User: The target is a predicted transcriptional regulator of pyridoxine metabolism from Bacillales.

Target sequence: MEIIPKLDDRLNEPLYLQLYAYFKREIELAGLPEQTRLPSIRYLADQLALSKTTVQMAYQQLLAEGYLESRPRSGYFVAKWITRS

Starting binder: MDLEAAAERFRALVARALSSERLSLEALREILEALKGFRGDEELARRLIRELRRGMVRHFYERRRRRGRMSAEEEEEILRHFAVAEEFSDEFFQ

Here is the predicted structure of the unmutated complex.
Amino acid sequence: MEIIPKLDDRLNEPLYLQLYAYFKREIELAGLPEQTRLPSIRYLADQLALSKTTVQMAYQQLLAEGYLESRPRSGYFVAKWITRS
Amino acid sequence: MDLEAAAERFRALVARALSSERLSLEALREILEALKGFRGDEELARRLIRELRRGMVRHFYERRRRRGRMSAEEEEEILRHFAVAEEFSDEFFQ
């Protein structure tokens, strides 16, 4: 899985919302199929040169909207299509 | 039981906690304890925790923005708050 969002900190939209929008789009377009495991917060933050809190806030927004599921000690997974709202 | 009225009281509890400049872990655990009162309506409980997550994201984003700088300790504090809420949710909905 290759994660290459185009983030621009010059925009009025916060970076965490831009990252959230990237993942939402990839999930909706099936670039990230259901049950796909997303990278850990630390790994993705390092890869994208973002703070961990930026990545976490994006993941939390995705969780809140039903795009992700959290599995204890296993990480974050793309939710099954039936649970997306 | 009138779960709609209970939900409005829960939302008021969350709003008060998040209006403070600092959300303590104690306050967060109190909010999560209150969610247990909604075990009889899983769909409502899921909506309320989604609302809590959004509120927490906004709260910590606005706090970080106002301060302009964040120490490693502050970052770990924020990460711990979200971890506590995730652990609760995972156990609650098993």

Advisor: All structures and binding effects discussed here are computed predictions, not experimental measurements.

User: What does F82A do in the binder's helix 4?

Advisor: Predicted binding is much weaker. F82 lies against the target's Q56 and Q60, and with alanine there the binder has no reliably modelled position. The ring probably supplies a broad contact surface that a methyl group cannot replace.

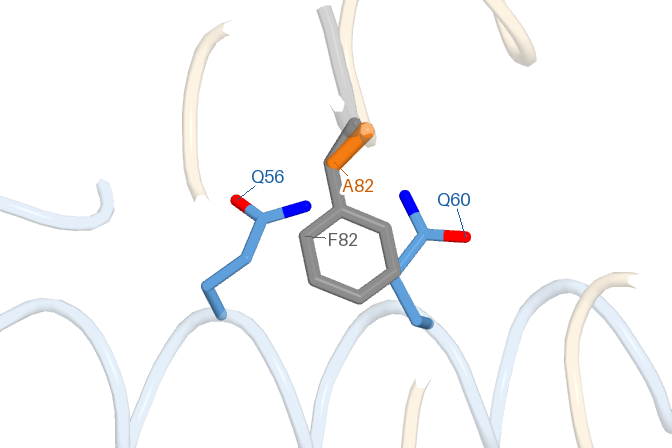
F82A near target Q56 and Q60, with the old side chain in gray, the new one in orange and target residues in blue. These views use one predicted model apiece and draw its polar contacts as dashes; the discussion ignores those that don't recur across predictions.

User: And R64E, in helix 3?

Advisor: It is predicted to boost binding and becomes the working design. Arginine hydrogen-bonds to the target's S51, T53 and T54, while glutamate keeps only the T53 bond. The contacts don't explain the gain, though a smaller side chain may fit this polar patch more easily.

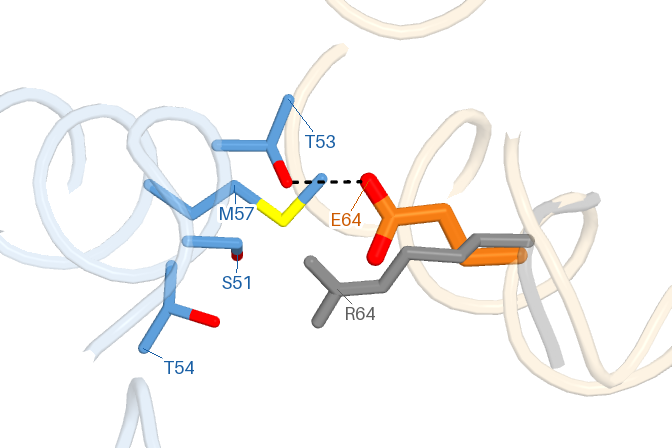
R64E near target S51, T53, T54 and M57.

User: What about E86Q in helix 4?

Advisor: Predicted binding is essentially unchanged, so E86 stays. Glutamate hydrogen-bonds to the target's Q60 and Y76, whereas glutamine bonds to S70, and binder V57 picks up contact with Q60. The new interactions may offset the lost ones.

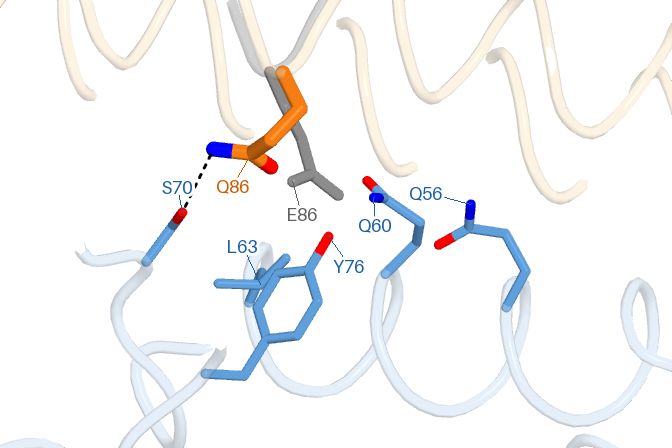
E86Q near target Q56, Q60, L63, S70 and Y76.

User: Does E4A in helix 1 matter?

Advisor: The variant comes out level in the prediction and is not kept. Neither side chain makes lasting contact with the target.

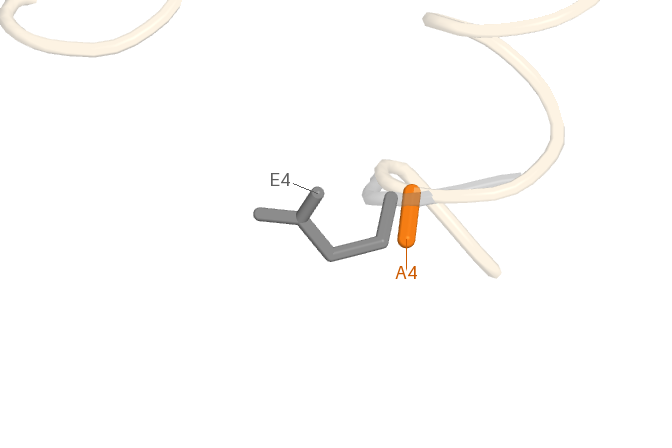
E4A, with no target residue close enough to draw.

User: What happens with E64K?

Advisor: Predicted binding stays about the same, and E64 remains. Lysine keeps the hydrogen bond to target T53 and adds one to S51, while binder E75 loses contact with target K52. Since opposite charges do equally well, charge is unlikely to explain glutamate's advantage over arginine.

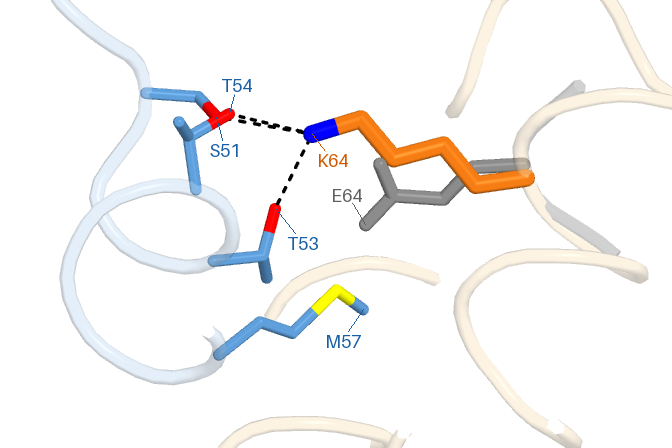
E64K near target S51, T53, T54 and M57.

User: How does R50W in helix 3 fare?

Advisor: It falls far behind in the prediction. Both side chains touch the target's A64, so the contacts offer no clear cause. A bulky, largely hydrophobic ring may suit this spot less than a flexible, polar chain.

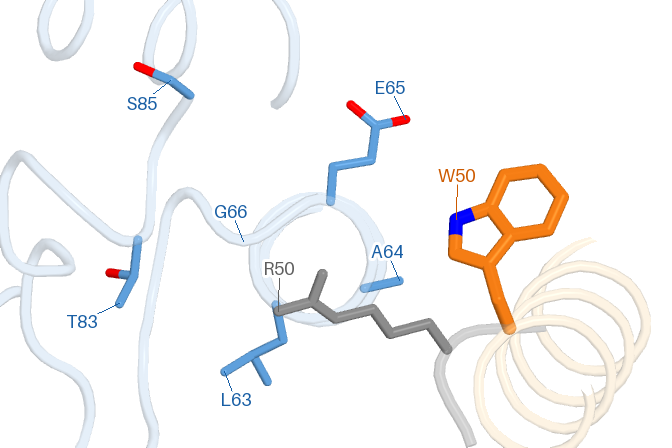
R50W near target L63, A64, E65, G66, T83 and S85.

User: And F82A, now in the design carrying E64?

Advisor: Again, it is predicted to diminish binding sharply. Alanine touches target Q56 but no longer Q60, and binder E86 loses hold of target Y76. New contacts, including binder L79 with target I41 and a salt bridge from binder E76 to target R42, suggest a shifted pose that fails to make up for the ring.

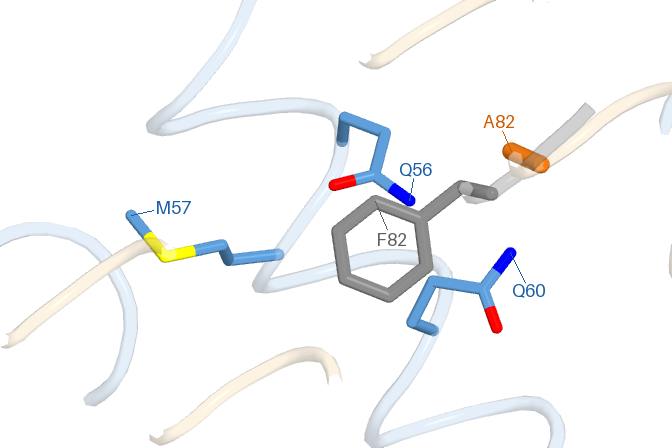
F82A near target Q56, M57 and Q60.

User: What does Y61R do in helix 3?

Advisor: Predicted binding is far weaker. Arginine still reaches the target's P14 and Y16, but binder E64 loses its hydrogen bond to target T53. Those two target rings probably pair better with a flat aromatic partner than with a charged chain.

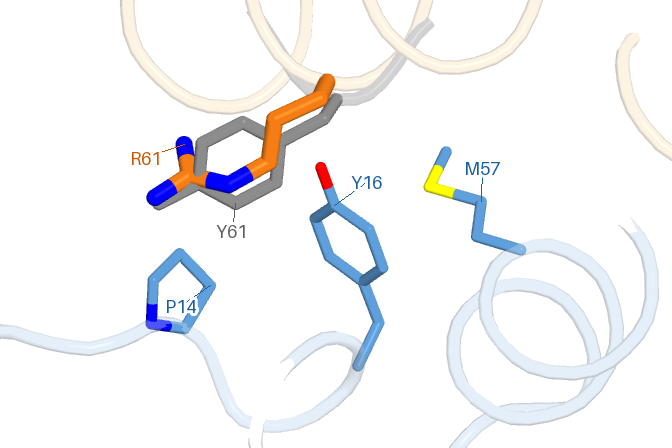
Y61R near target P14, Y16 and M57.

User: Suppose E75W and E76R are made together in helix 4?

Advisor: The pair comes out behind in the prediction. W75 touches the target's K52, T53 and Q56 but lacks glutamate's hydrogen bond to the K52 backbone, and R76 gives up the salt bridge to K52. Other contacts rearrange, with binder I78 leaving target T53. Removing acids beside a lysine plausibly hurts, but the mutations' effects cannot be separated.

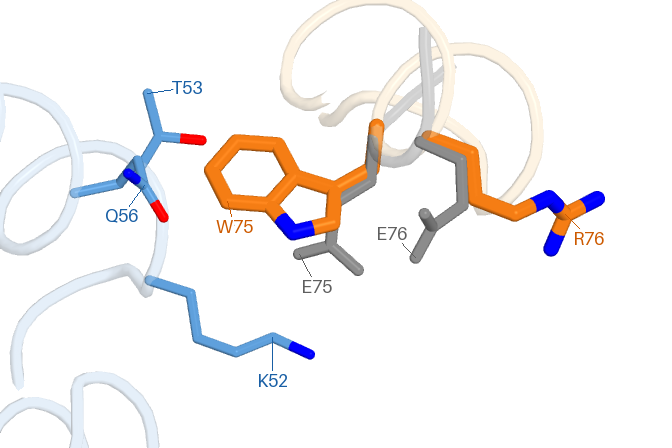
E75W and E76R near target K52, T53 and Q56, with the old binder laid onto the new pose.

User: And E75N with D90Q, also in helix 4?

Advisor: Together they are predicted to diminish binding greatly. N75 trades contact with target K52 for a hydrogen bond to T53, while Q90 stays against P72 and adds a bond to S70. Meanwhile, binder E64 loses its bond to target T53, and binder E86 its bonds to Q60 and Y76. Those losses may outweigh the gains, though neither mutation can be singled out.

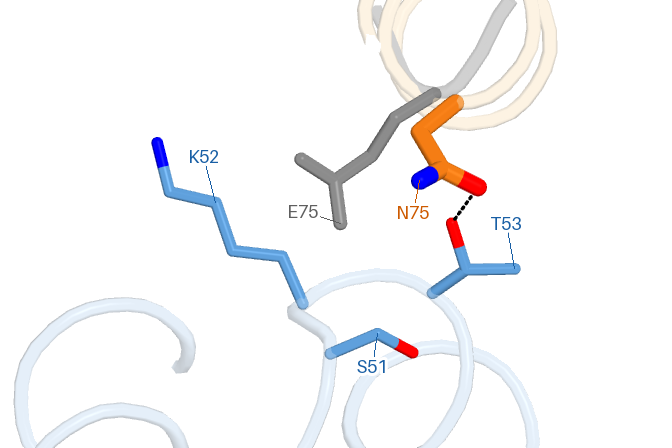
E75N near target S51, K52 and T53.

User: What about E21R, in a binder loop, with E86D?

Advisor: This variant comes out ahead in the prediction, and both mutations enter the working design. Position 21 has no steady target contact either way, and D86 keeps the hydrogen bonds to target Q60 and Y76. The shorter acid might hold them with less flexibility, but the contacts don't show which mutation helps.

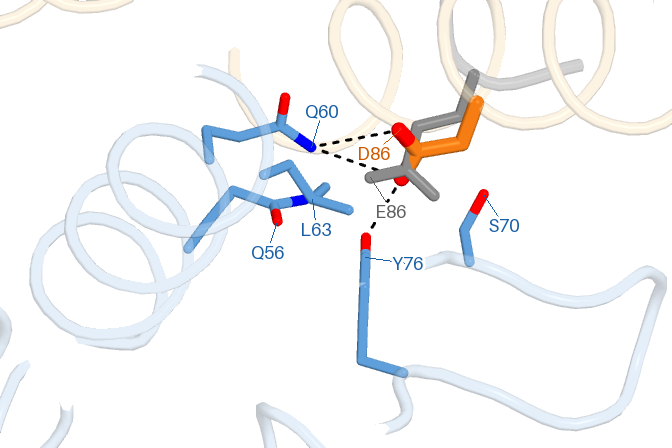
E86D near target Q56, Q60, L63, S70 and Y76.

User: What is the effect of V57I in helix 3?

Advisor: Predicted binding hardly moves, so V57 stays. Isoleucine preserves valine's contacts with target Y16, M57 and Q60 and also reaches Q61. The extra carbon seems to fit without adding much.

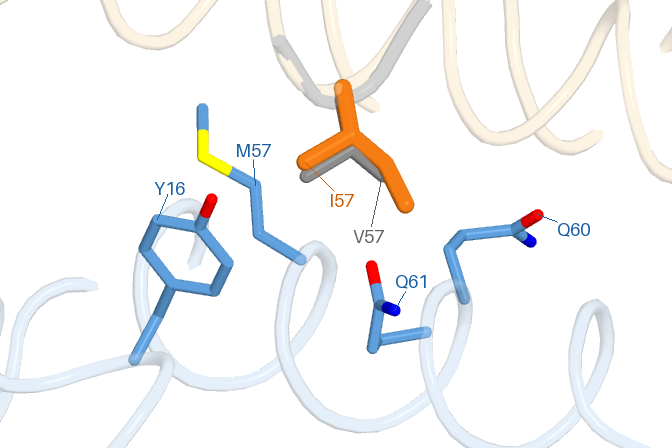
V57I near target Y16, M57, Q60 and Q61.

User: And V57L?

Advisor: Here predicted binding is much weaker. Leucine also reaches target Q61 but loses Y16, and binder E64's bond to target T53 disappears. Valine and isoleucine both branch next to the backbone, unlike leucine, so that shape probably matters for meeting Y16.

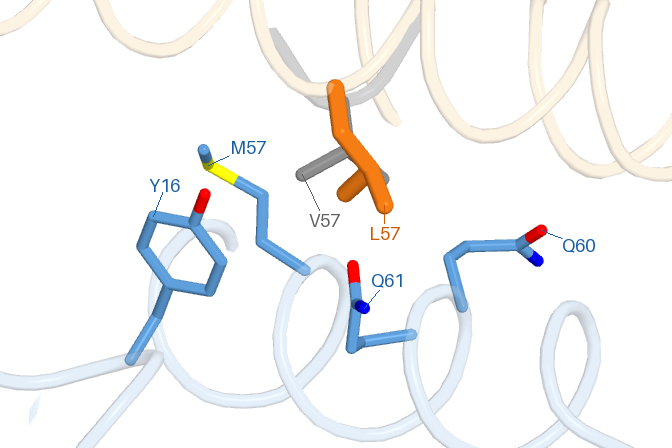
V57L near target Y16, M57, Q60 and Q61.

User: How does D90Y do?

Advisor: Predicted binding is stronger, and Y90 joins the working design. Aspartate at this stage hydrogen-bonds to target S70 and touches P72, whereas tyrosine rests against R71 and P72. Aromatic rings pair well with proline and arginine, which likely repays the lost bond.

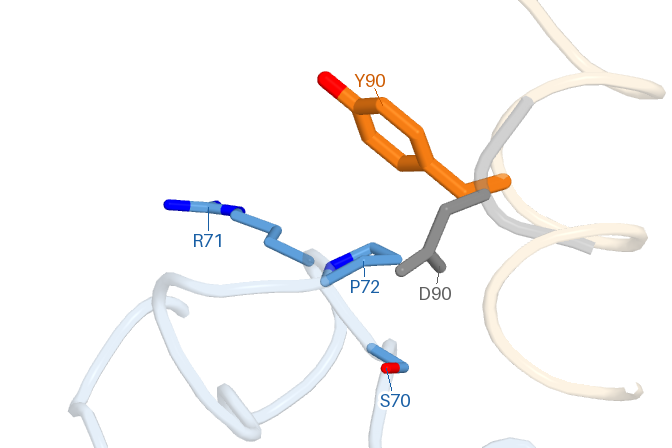
D90Y near target S70, R71 and P72.

User: What about R50G together with E75D?

Advisor: The prediction is roughly a tie, and neither is kept. Glycine only grazes target A64 and loses the hydrogen bond that R50 now makes to the target's T83 backbone. D75 gains a bond to target T53 as binder E64 loses its own, and binder E87's salt bridge to target R73 goes too. R50 may be dispensable, or D75 may be compensating.

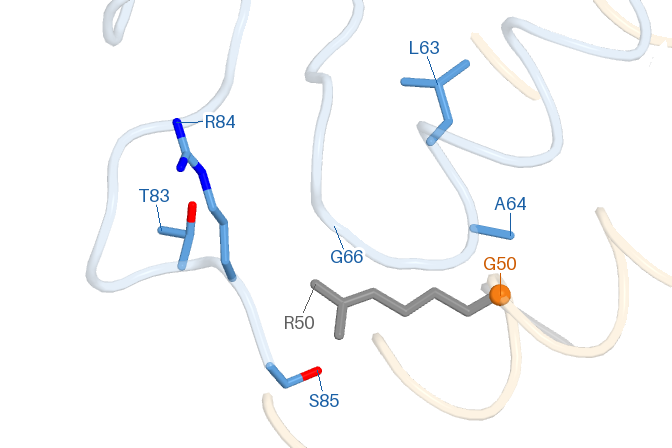
R50G near target L63, A64, G66, T83, R84 and S85.

User: And R50L?

Advisor: It is predicted to diminish binding, so R50 stays. Leucine touches target A64 but cannot bond to the T83 backbone, and binder R53 loses contact with A64. Glycine lacks that bond too, so considering tryptophan as well, hydrophobic bulk may be the problem here.

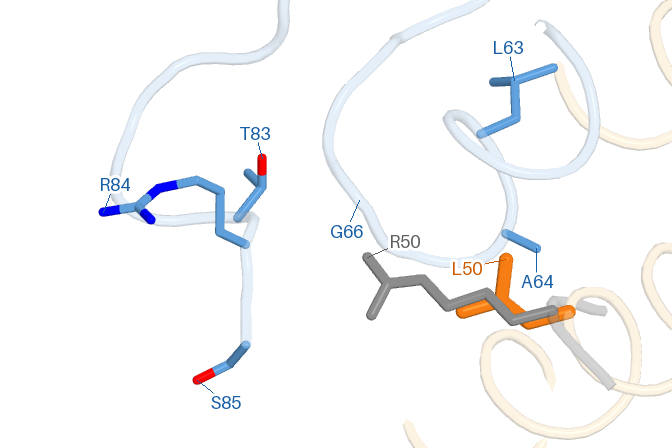
R50L near target L63, A64, G66, T83, R84 and S85.

User: Which design is best overall?

Advisor: The one carrying E21R, R64E, E86D and D90Y. Its predicted binding is far stronger than the starting binder's, and its interface is modelled with confidence.

Final sequence: MDLEAAAERFRALVARALSSRRLSLEALREILEALKGFRGDEELARRLIRELRRGMVRHFYERERRRGRMSAEEEEEILRHFAVADEFSYEFFQ

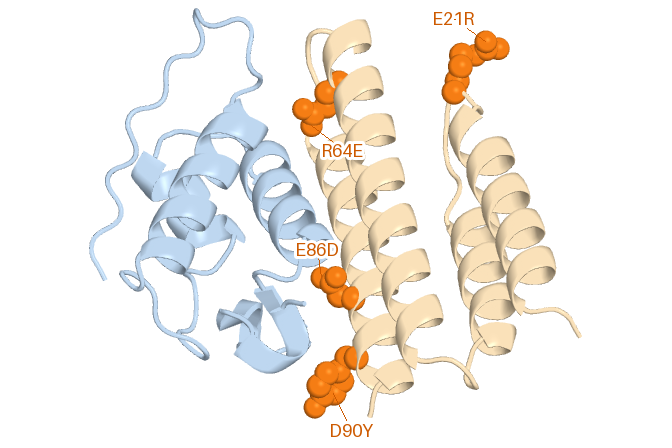
The final complex, with the target in pale blue, the binder in pale orange and side chains that differ from the start as orange spheres.

User: What does this target want from a binder?

Advisor: The predictions favor closely fitting side chains on helices 3 and 4: aromatic F82 against target Q56 and Q60, aromatic Y61 against P14 and Y16, and valine or isoleucine at binder position 57 against Y16, M57 and Q60. Tyrosine at binder position 90 adds a ring beside target R71 and P72.

Around these, they favor polar residues: glutamate or lysine at 64 to bond with target T53, aspartate at 86 facing target Q60 and Y76, acids at 75 and 76 near target K52, and arginine at 50. The evidence for D86 and for the acids at 75 and 76 comes from paired mutations and is less certain.

In the binder, the predictions argue against alanine at 82, arginine at 61, leucine at 57, and tryptophan or leucine at 50.